# Reshaping a nanobody against a putative pre-16S rRNA nuclease

The target is a putative pre-16S rRNA nuclease from the Parcubacteria group, possibly a single domain of it. The nanobody's site spans helices, neighboring strands and a loop.

Target sequence: MNLLAVDFGEKNIGLAFCDTEIKLPLSLESLRVETEEQALQEISETIKSRNIELAVFGLPLNFEFKETKQSQKTRDFAAKLEEKLGVKIYFINEVLSSLLASRLKESSKNTHSSSALLLLEDYLDKLEEQAK

Starting nanobody: QVQLQESGGGLVQPGGSLRLSCAASGRIFSTYYHSWFRQAPGKEREFVAVARFSRGSTFYADSVQGRFTVSRDDAKNTVYLQMNSLKPEDTAVYYCAIVNPLVNEDGYLYWGQGTQVTVSS

Predicted structure:
């Protein structure tokens, strides 16, 4: 199964890829976009070219695990992507992921794709734990 | 489904220490967010600490940074909050919460019942 992790933002989008049979996550080049329509097109092209079956989005909930403006934007974007391509969408609670990443200095190099890689690794770790 | 039970609360003098435990009845994964909240009388529940053990990552509220530490014992299916240098303002009911990061799944958020911590002379 080919997975894409998406750290969605209005202008900067992080991406990571994995084939679950190989289990070797890779950061992809981050996207810088001017519009939502550009973001939708570029992510759709990645999904098609890499035969992505499942996309994992970070969902930036607040500390009380409630929706924020950004989490709602993320949901709305993911819904458009699902309607356009039929790709399966999963959300990962990202309430503290960016703060945790910046404390570990991982964000100093490529924060958006590094965050997407963390999302992907979280999903893969969950699958491994459940399989045992 | 997962049920959580906090323990280890009690009465302690200022400057003292307590270790709270959060025991789970169901399987807990290192990929979940393991968090602590507290609520003082007449106040809103506030964030205390969170950990993602699969990443070795933690984050603490400013008011407890440097005094509180979250840890885990997988064999006992238990998460701990070590509270050192306790102050009267730390008096509250403490709750553990465990969050499945995949929000599309049933059982997304689990809360414990709470344990009272009282810091007083």
């Amino acid at each position: 199964m080919n997975l894409l992790a998406v750290d969605f933002g209005e202008k900067n989008i992080g991406l990571a890829f994995c084939d679950t049979e190989i289990k070797l996550p890779l950061s992809l080049e981050s996207l810088r976009v001017e519009t939502e329509e550009q973001a939708l097109q570029e992510i759709s092209e990645t999904i098609k070219s890499r035969n992505i079956e499942l996309a994992v989005f970070g969902l930036p909930l607040n500390f009380e695990f409630k929706e924020t403006k950004q989490s709602q934007k993320t949901r709305d974007f993911a819904a458009k992507l699902e309607e356009k391509l039929g790709v399966k969408i999963y959300f990962i609670n990202e309430v503290l992921s960016s703060l945790l990443a910046s404390r570990l200095k991982e964000s100093s190099k490529n924060t958006h794709s590094s965050s997407a890689l963390l999302l992907l690794e979280d999903y893969l770790d969950k699958l491994e734990e459940q399989a045992k | 489904q997962v049920q959580l039970q906090e323990s280890g609360g009690g009465l302690v003098q200022p400057g003292g220490s307590l270790r709270l435990s959060c025991a789970a009845s169901g399987r807990i994964f290192s990929t979940y967010y393991h968090s602590w909240f507290r609520q003082a009388p007449g106040k809103e529940r506030e964030f205390v600490a969170v950990a993602r053990f699969s990443r070795g990552s933690t984050f603490y509220a400013d008011s407890v940074q440097g005094r509180f530490t979250v840890s885990r014992d997988d064999a006992k299916n238990t998460v701990y909050l070590q509270m050192n240098s306790l102050k009267p303002e730390d008096t509250a009911v403490y709750y553990c919460a465990i969050v499945n990061p995949l929000v599309n799944e049933d059982g997304y958020l689990y809360w414990g019942q709470g344990t009272q911590v009282t810091v007083s002379s």

Every structure and binding effect here is computed, not measured. Numbering runs sequentially along each chain, without an antibody scheme. Each step makes replacements in the baseline, the best design so far.

## Step 1: Ser57→Met and Asn104→Trp

In CDR2, Ser57 grazes target Leu100 and Leu104. In CDR3, Asn104 hydrogen-bonds to the backbone of target Ile89.

The variant is predicted to be about as good a binder as the baseline, which stays. Met57 lies against target Leu100, Leu104 and Leu118, and Trp104 against Leu59, Leu61, Phe91 and Asn93. Binder Val103 loses its hold on target Leu59 and Phe91, perhaps canceling those gains.

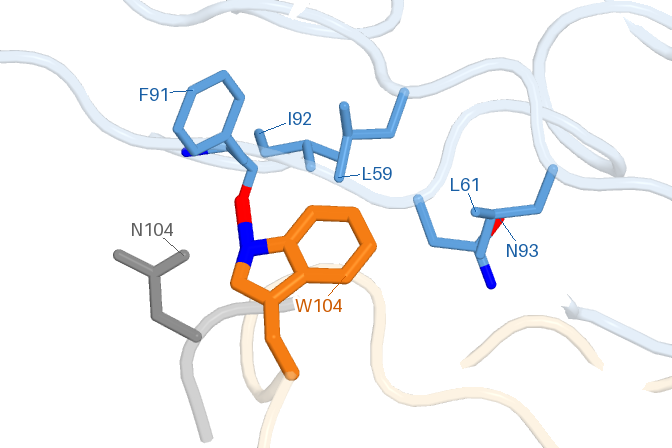
Asn104→Trp near target Leu59, Leu61 and Phe91, with the old side chain gray, the new orange and target residues blue. In every panel, a dashed line is a polar contact in that particular model; the text counts only contacts that most of the models share.

## Step 2: Ser35→Arg and Tyr108→Val

Ser35 in CDR1 and Tyr108 in CDR3 both brush target Phe65, and Tyr108 also skims Leu61.

The prediction is far weaker binding, with no reliable placement, so both are dropped. A long, charged arginine may fit poorly beside this hydrophobic loop, though losing the tyrosine could also matter.

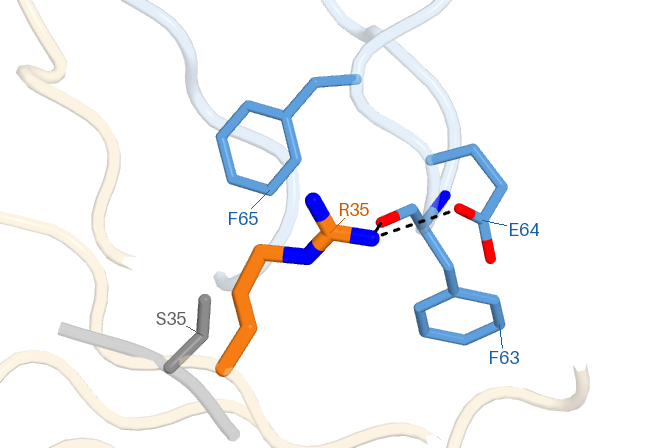
Ser35→Arg beside target Phe63, Glu64 and Phe65.

## Step 3: Arg52→Lys, Leu102→Gly and Val103→Tyr

Arg52 in CDR2 forms a salt bridge with target Asp122. In CDR3, Leu102 rests on target Tyr90, Ile92, Tyr123 and Lys126, while Val103 meets target Leu59 and Asn93 and pairs backbones with Phe91.

Predicted recognition of the target is better, and this becomes the baseline. Lys52 bridges target Asp122 and Asp125, the Gly102 backbone bonds to target Tyr90, and Tyr103 makes only glancing contact. The nanobody shifts, bringing its Ser35 onto target Leu96 and its Val50 and Phe59 onto Leu100. Better helix packing may outweigh the lost strand contacts.

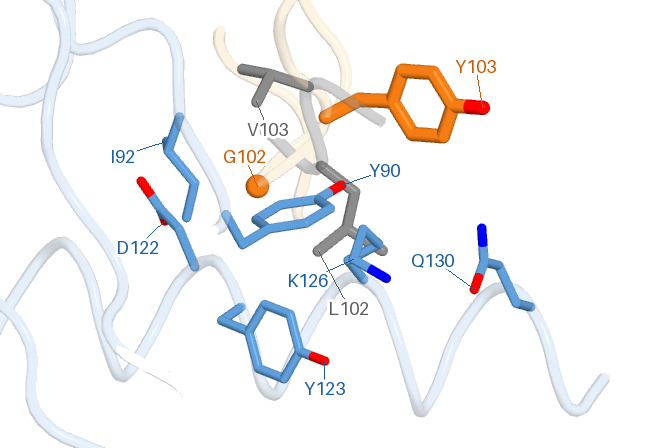
Val103→Tyr and Leu102→Gly near target Tyr90, Ile92 and Lys126.

## Step 4: Val50→Met, Pro101→Asp and Asn104→Leu

Val50 in CDR2 sits on target Leu96 and Leu100. In CDR3, Pro101 touches target Asp122 and Asp125, and Asn104 touches Tyr90 and Phe91.

With these replacements, the nanobody is expected to bind worse, so the baseline stands. The binder shifts: Met50 moves to target Phe65 and Val95, Asp101 and Leu104 make little contact, and binder Tyr33 loses its bond to target Asp122. The target's aspartates may repel Asp101, or methionine may be too long.

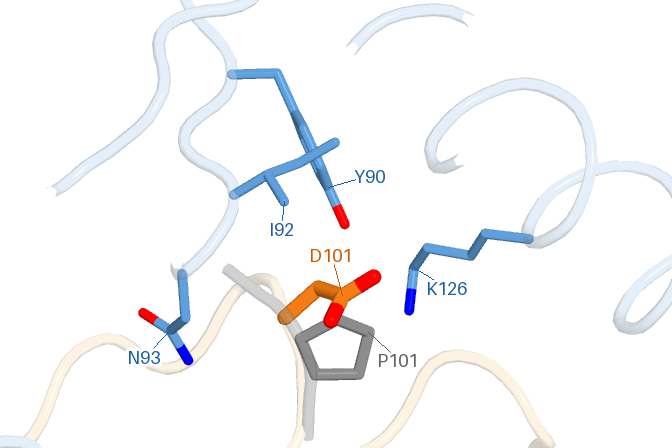
Pro101→Asp near target Tyr90, Asn93 and Lys126.

## Step 5: Arg27→Ile and Leu109→Phe

Arg27 in CDR1 has no lasting target contact, while Leu109 in CDR3 leans on target Phe65.

This pair strongly disfavors predicted binding and is discarded. No dependable complex emerges, so crowding of target Phe65 by the new ring is only a guess.

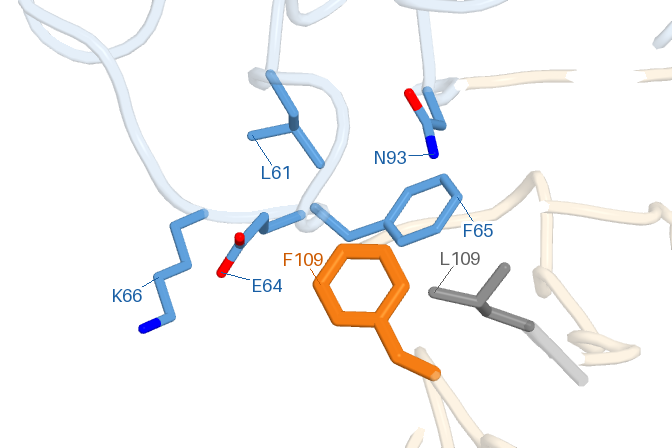
Leu109→Phe near target Leu61 and Phe65.

## Step 6: Arg27→Tyr and Leu109→Tyr

Tyrosine now replaces both the unengaged Arg27 and Leu109, the neighbor of target Phe65.

The variant is a far worse predicted binder than the baseline and is dropped, its placement again uncertain. Binder position 109 may lack room for a ring, but both attempts also remove Arg27.

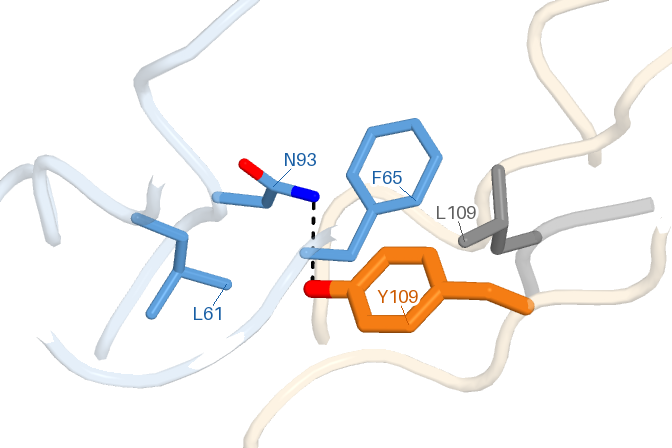
Leu109→Tyr near target Leu61, Phe65 and Asn93.

## Step 7: Phe29→His and Phe59→Lys

Phe29 in CDR1 touches target Glu129. Phe59 in CDR2 covers target Leu99, Leu100 and Arg103.

This variant is expected to bind far less tightly and is set aside, with no trustworthy pose. Lysine plausibly covers the leucines poorly while bringing positive charge toward target Arg103, although His29 may contribute.

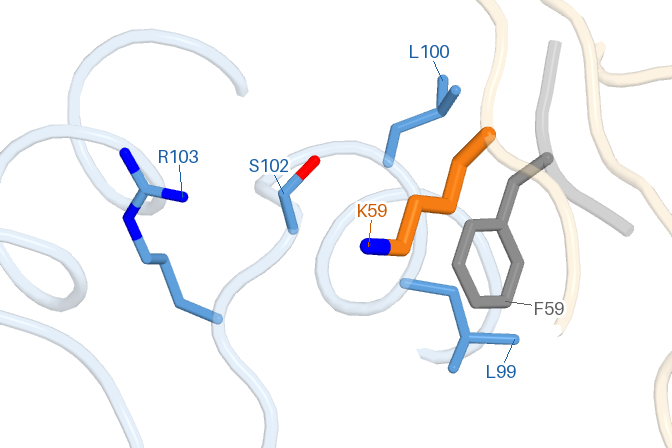
Phe59→Lys beside target Leu99, Leu100 and Arg103.

## Step 8: Phe59→Tyr and Tyr103→Phe

Phe59, on that same helical patch, gains a hydroxyl. Tyr103, which skims target Ile92 and Asn93, loses one.

Modeled recognition is poorer, so neither is kept. Tyr59 retains the same partners, and the Phe103 backbone bonds to target Tyr90. These contacts do not explain the decline.

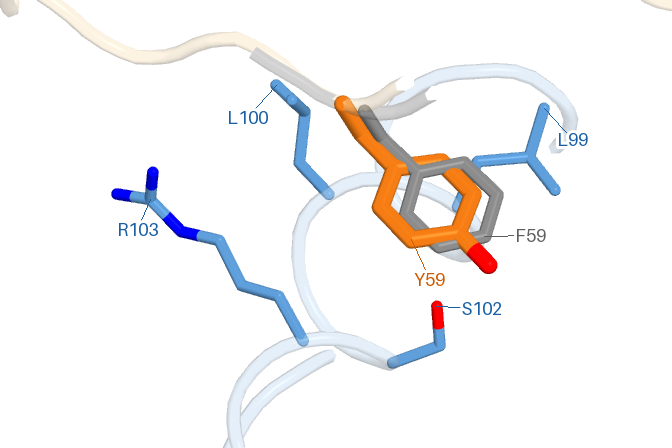
Phe59→Tyr beside target Leu99, Leu100 and Arg103.

## Step 9: Lys52→Arg and Asn104→Asp

Lys52 pairs with target Asp122 and Asp125, and Asn104 lies against target Tyr90 and Phe91.

If both replacements are made, predicted binding is worse, and the baseline remains. Arg52 keeps both salt bridges and Asp104 adds one with target Arg75. However, binder Ser35 leaves target Leu96, and binder Gly102 loses its bond to Tyr90. The new charge pair may not repay those losses.

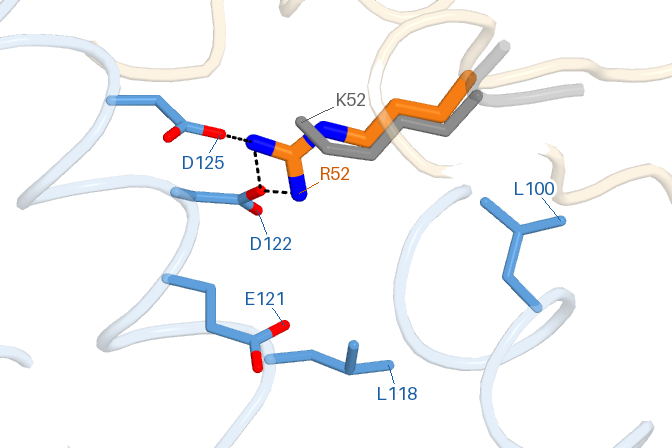
Lys52→Arg near target Asp122 and Asp125.

## Step 10: Tyr33→Asp and Asn104→Gln

Tyr33 in CDR1 nestles against target Leu96, Ser97 and Leu100 and hydrogen-bonds to Asp122. Asn104 still touches target Tyr90 and Phe91.

The pair heavily disfavors computed binding, yields no credible complex and is dropped. Asp33 is the likelier cause, since it removes a well-packed ring and puts negative charge near target Asp122.

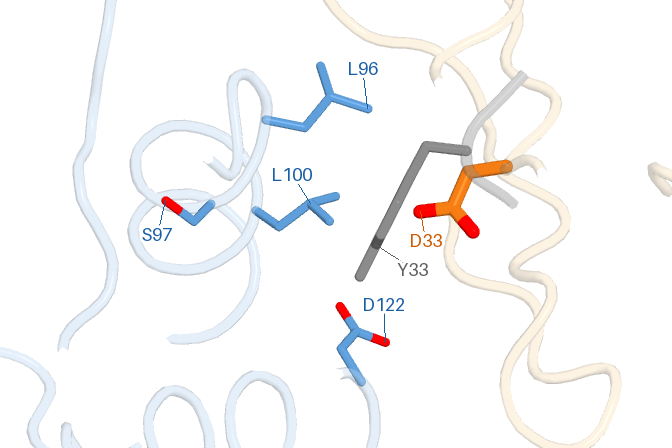
Tyr33→Asp among target Leu96, Ser97, Leu100 and Asp122.

## Step 11: Asn104→Trp and Leu109→Gly

Within CDR3, Asn104 on target Tyr90 and Phe91 grows, while Leu109 on target Phe65 loses its side chain.

The variant is a better predicted binder and becomes the baseline. Trp104 rests on target Tyr90. Gly109 hardly reaches target Phe65, but binder Ala97 now meets that ring, and framework Arg45 meets target Glu64. Removing bulk may let the target loop settle closer, consistent with steps 5 and 6, though the tryptophan's share is unknown.

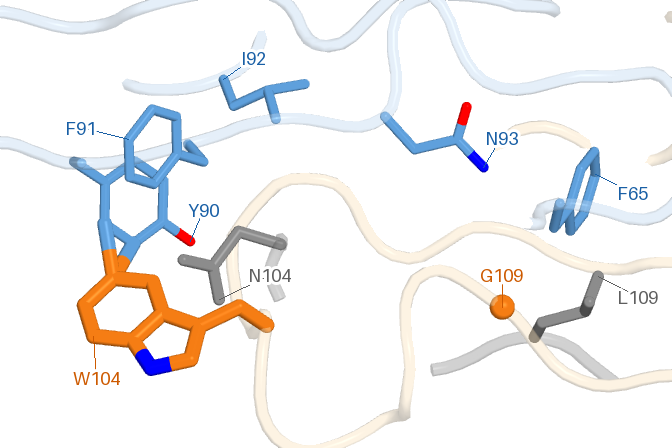
Asn104→Trp and Leu109→Gly with target Phe65, Tyr90 and Phe91.

## Step 12: Ser57→Met and Asp106→Glu

Ser57 now touches target Leu100, while Asp106 in CDR3 has no regular target partner.

Together, the replacements are predicted to tighten binding, and both carry forward. Met57 stays on target Leu100, Glu106 remains unengaged, and binder Trp104 gains target Val56, though a few contacts elsewhere lapse. Methionine probably suits the leucine surface; in step 1, disruption in CDR3 may have masked that benefit.

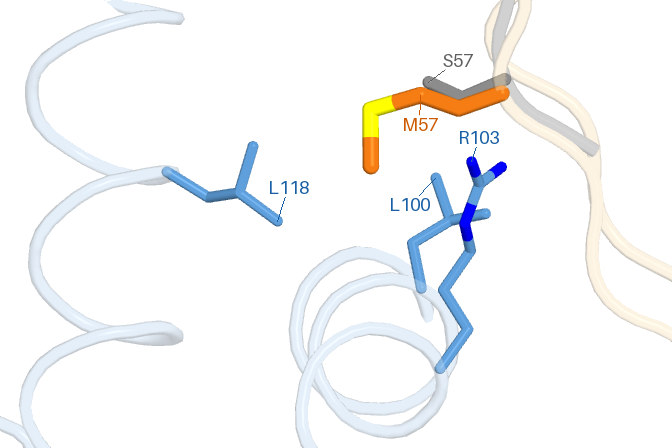
Ser57→Met near target Leu100, Arg103 and Leu118.

## Step 13: Lys52→Pro, Tyr103→Phe and Glu105→Thr

Lys52 forms a salt bridge with target Asp122. In CDR3, Tyr103 leans on target Lys126, and Glu105 hydrogen-bonds to target Tyr90.

Predicted recognition is far poorer, with no convincing arrangement, so the baseline holds. Proline cannot form the salt bridge and may distort CDR2, but its effect is not isolated.

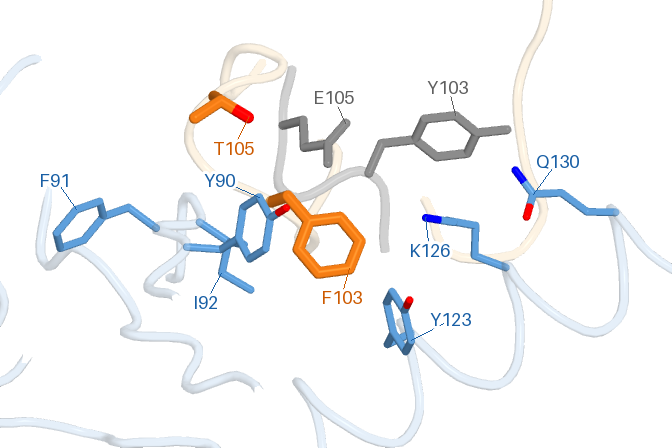
Tyr103→Phe and Glu105→Thr near target Tyr90 and Lys126.

## Step 14: Phe53→Trp and Tyr103→Asp

Phe53 in CDR2 makes no consistent target contact, and Tyr103 lies against target Lys126.

With both replacements, the nanobody is expected to bind better, making this the baseline. Asp103 keeps the contact with target Lys126 and adds a salt bridge, while binder Phe29 and Thr31 regain target Glu129 and Asp125, respectively. Charge pairing is the likely reason, although Trp53, still unengaged, could act indirectly.

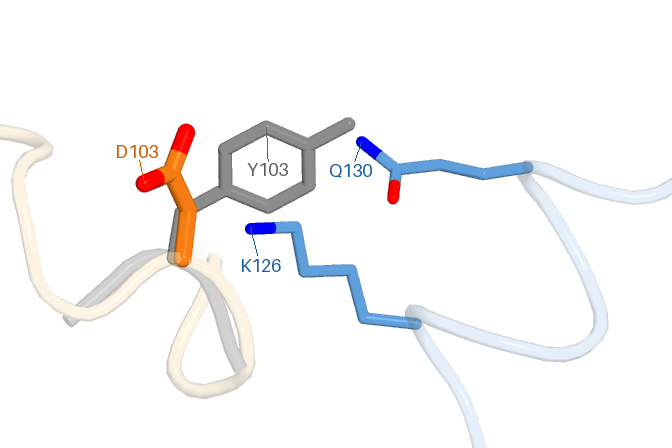
Tyr103→Asp beside target Lys126 and Gln130.

## Step 15: Val50→Thr, Ser54→Phe and Phe59→Tyr

In CDR2, Val50 covers target Leu96 and Leu100, Ser54 grazes target Asp125, and Phe59 meets target Leu99 and Arg103.

The combination strongly disfavors predicted binding and is rejected. Phe54 reaches target Asp125, Glu128 and Glu129, and Tyr59 moves to target Leu100, but Thr50 only brushes the leucines. The shifted binder also loses contact between its Phe37 and target Phe65. Polar threonine may loosen the hydrophobic center, or bulky Phe54 may lever it apart.

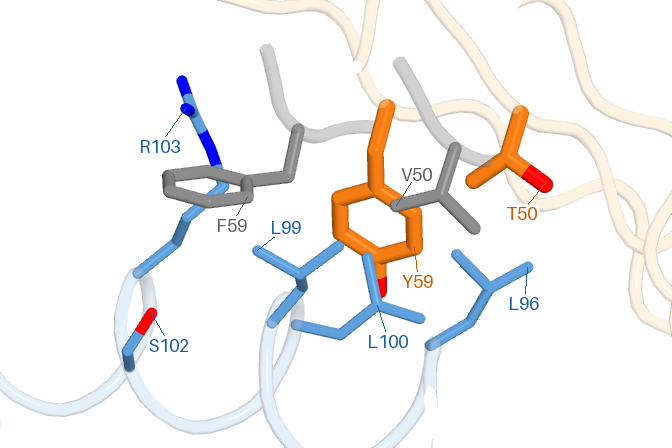
Phe59→Tyr and Val50→Thr near target Leu96, Leu99 and Leu100.

## The resulting design

The best design comes from step 14 and is predicted to bind far better than the start, with a confidently modeled interface. It carries Arg52→Lys, Phe53→Trp, Ser57→Met, Leu102→Gly, Val103→Asp, Asn104→Trp, Asp106→Glu and Leu109→Gly.

Final sequence: QVQLQESGGGLVQPGGSLRLSCAASGRIFSTYYHSWFRQAPGKEREFVAVAKWSRGMTFYADSVQGRFTVSRDDAKNTVYLQMNSLKPEDTAVYYCAIVNPGDWEEGYGYWGQGTQVTVSS

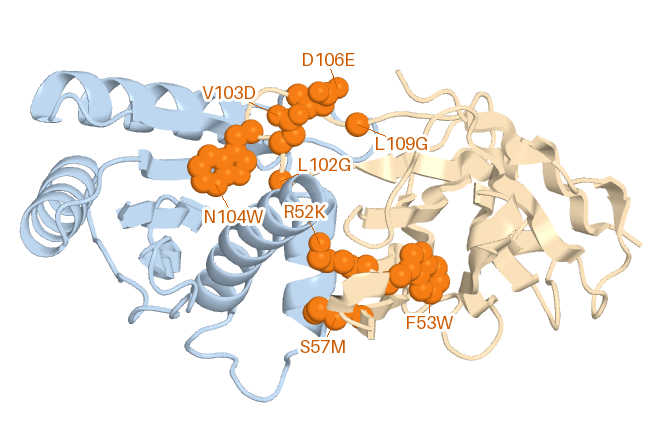
The final complex, with the target pale blue, the binder pale orange and changed side chains as orange spheres.

## What this target wants

The predictions favor hydrophobic cover for target Leu96, Leu99 and Leu100, supplied by binder Tyr33, Val50, Met57 and Phe59. Framework aromatics Phe37, Phe47 and Trp111 meet the target loop bearing Phe63 and Phe65, while binder Trp104 covers target Val56, Tyr90 and Tyr123.

Around that center, they favor complementary charges: binder Lys52 and Arg55 facing target Glu121, Asp122 and Asp125, and binder Asp103 facing target Lys126. Glycine appears to suit binder positions 102 and 109.

Because replacements always come in groups, the cautions are inferences. In the binder, the predictions argue against charge at 33, 35, 59 or 101, methionine or threonine at 50, proline at 52, tyrosine at 59, and a ring at 109 combined with loss of Arg27.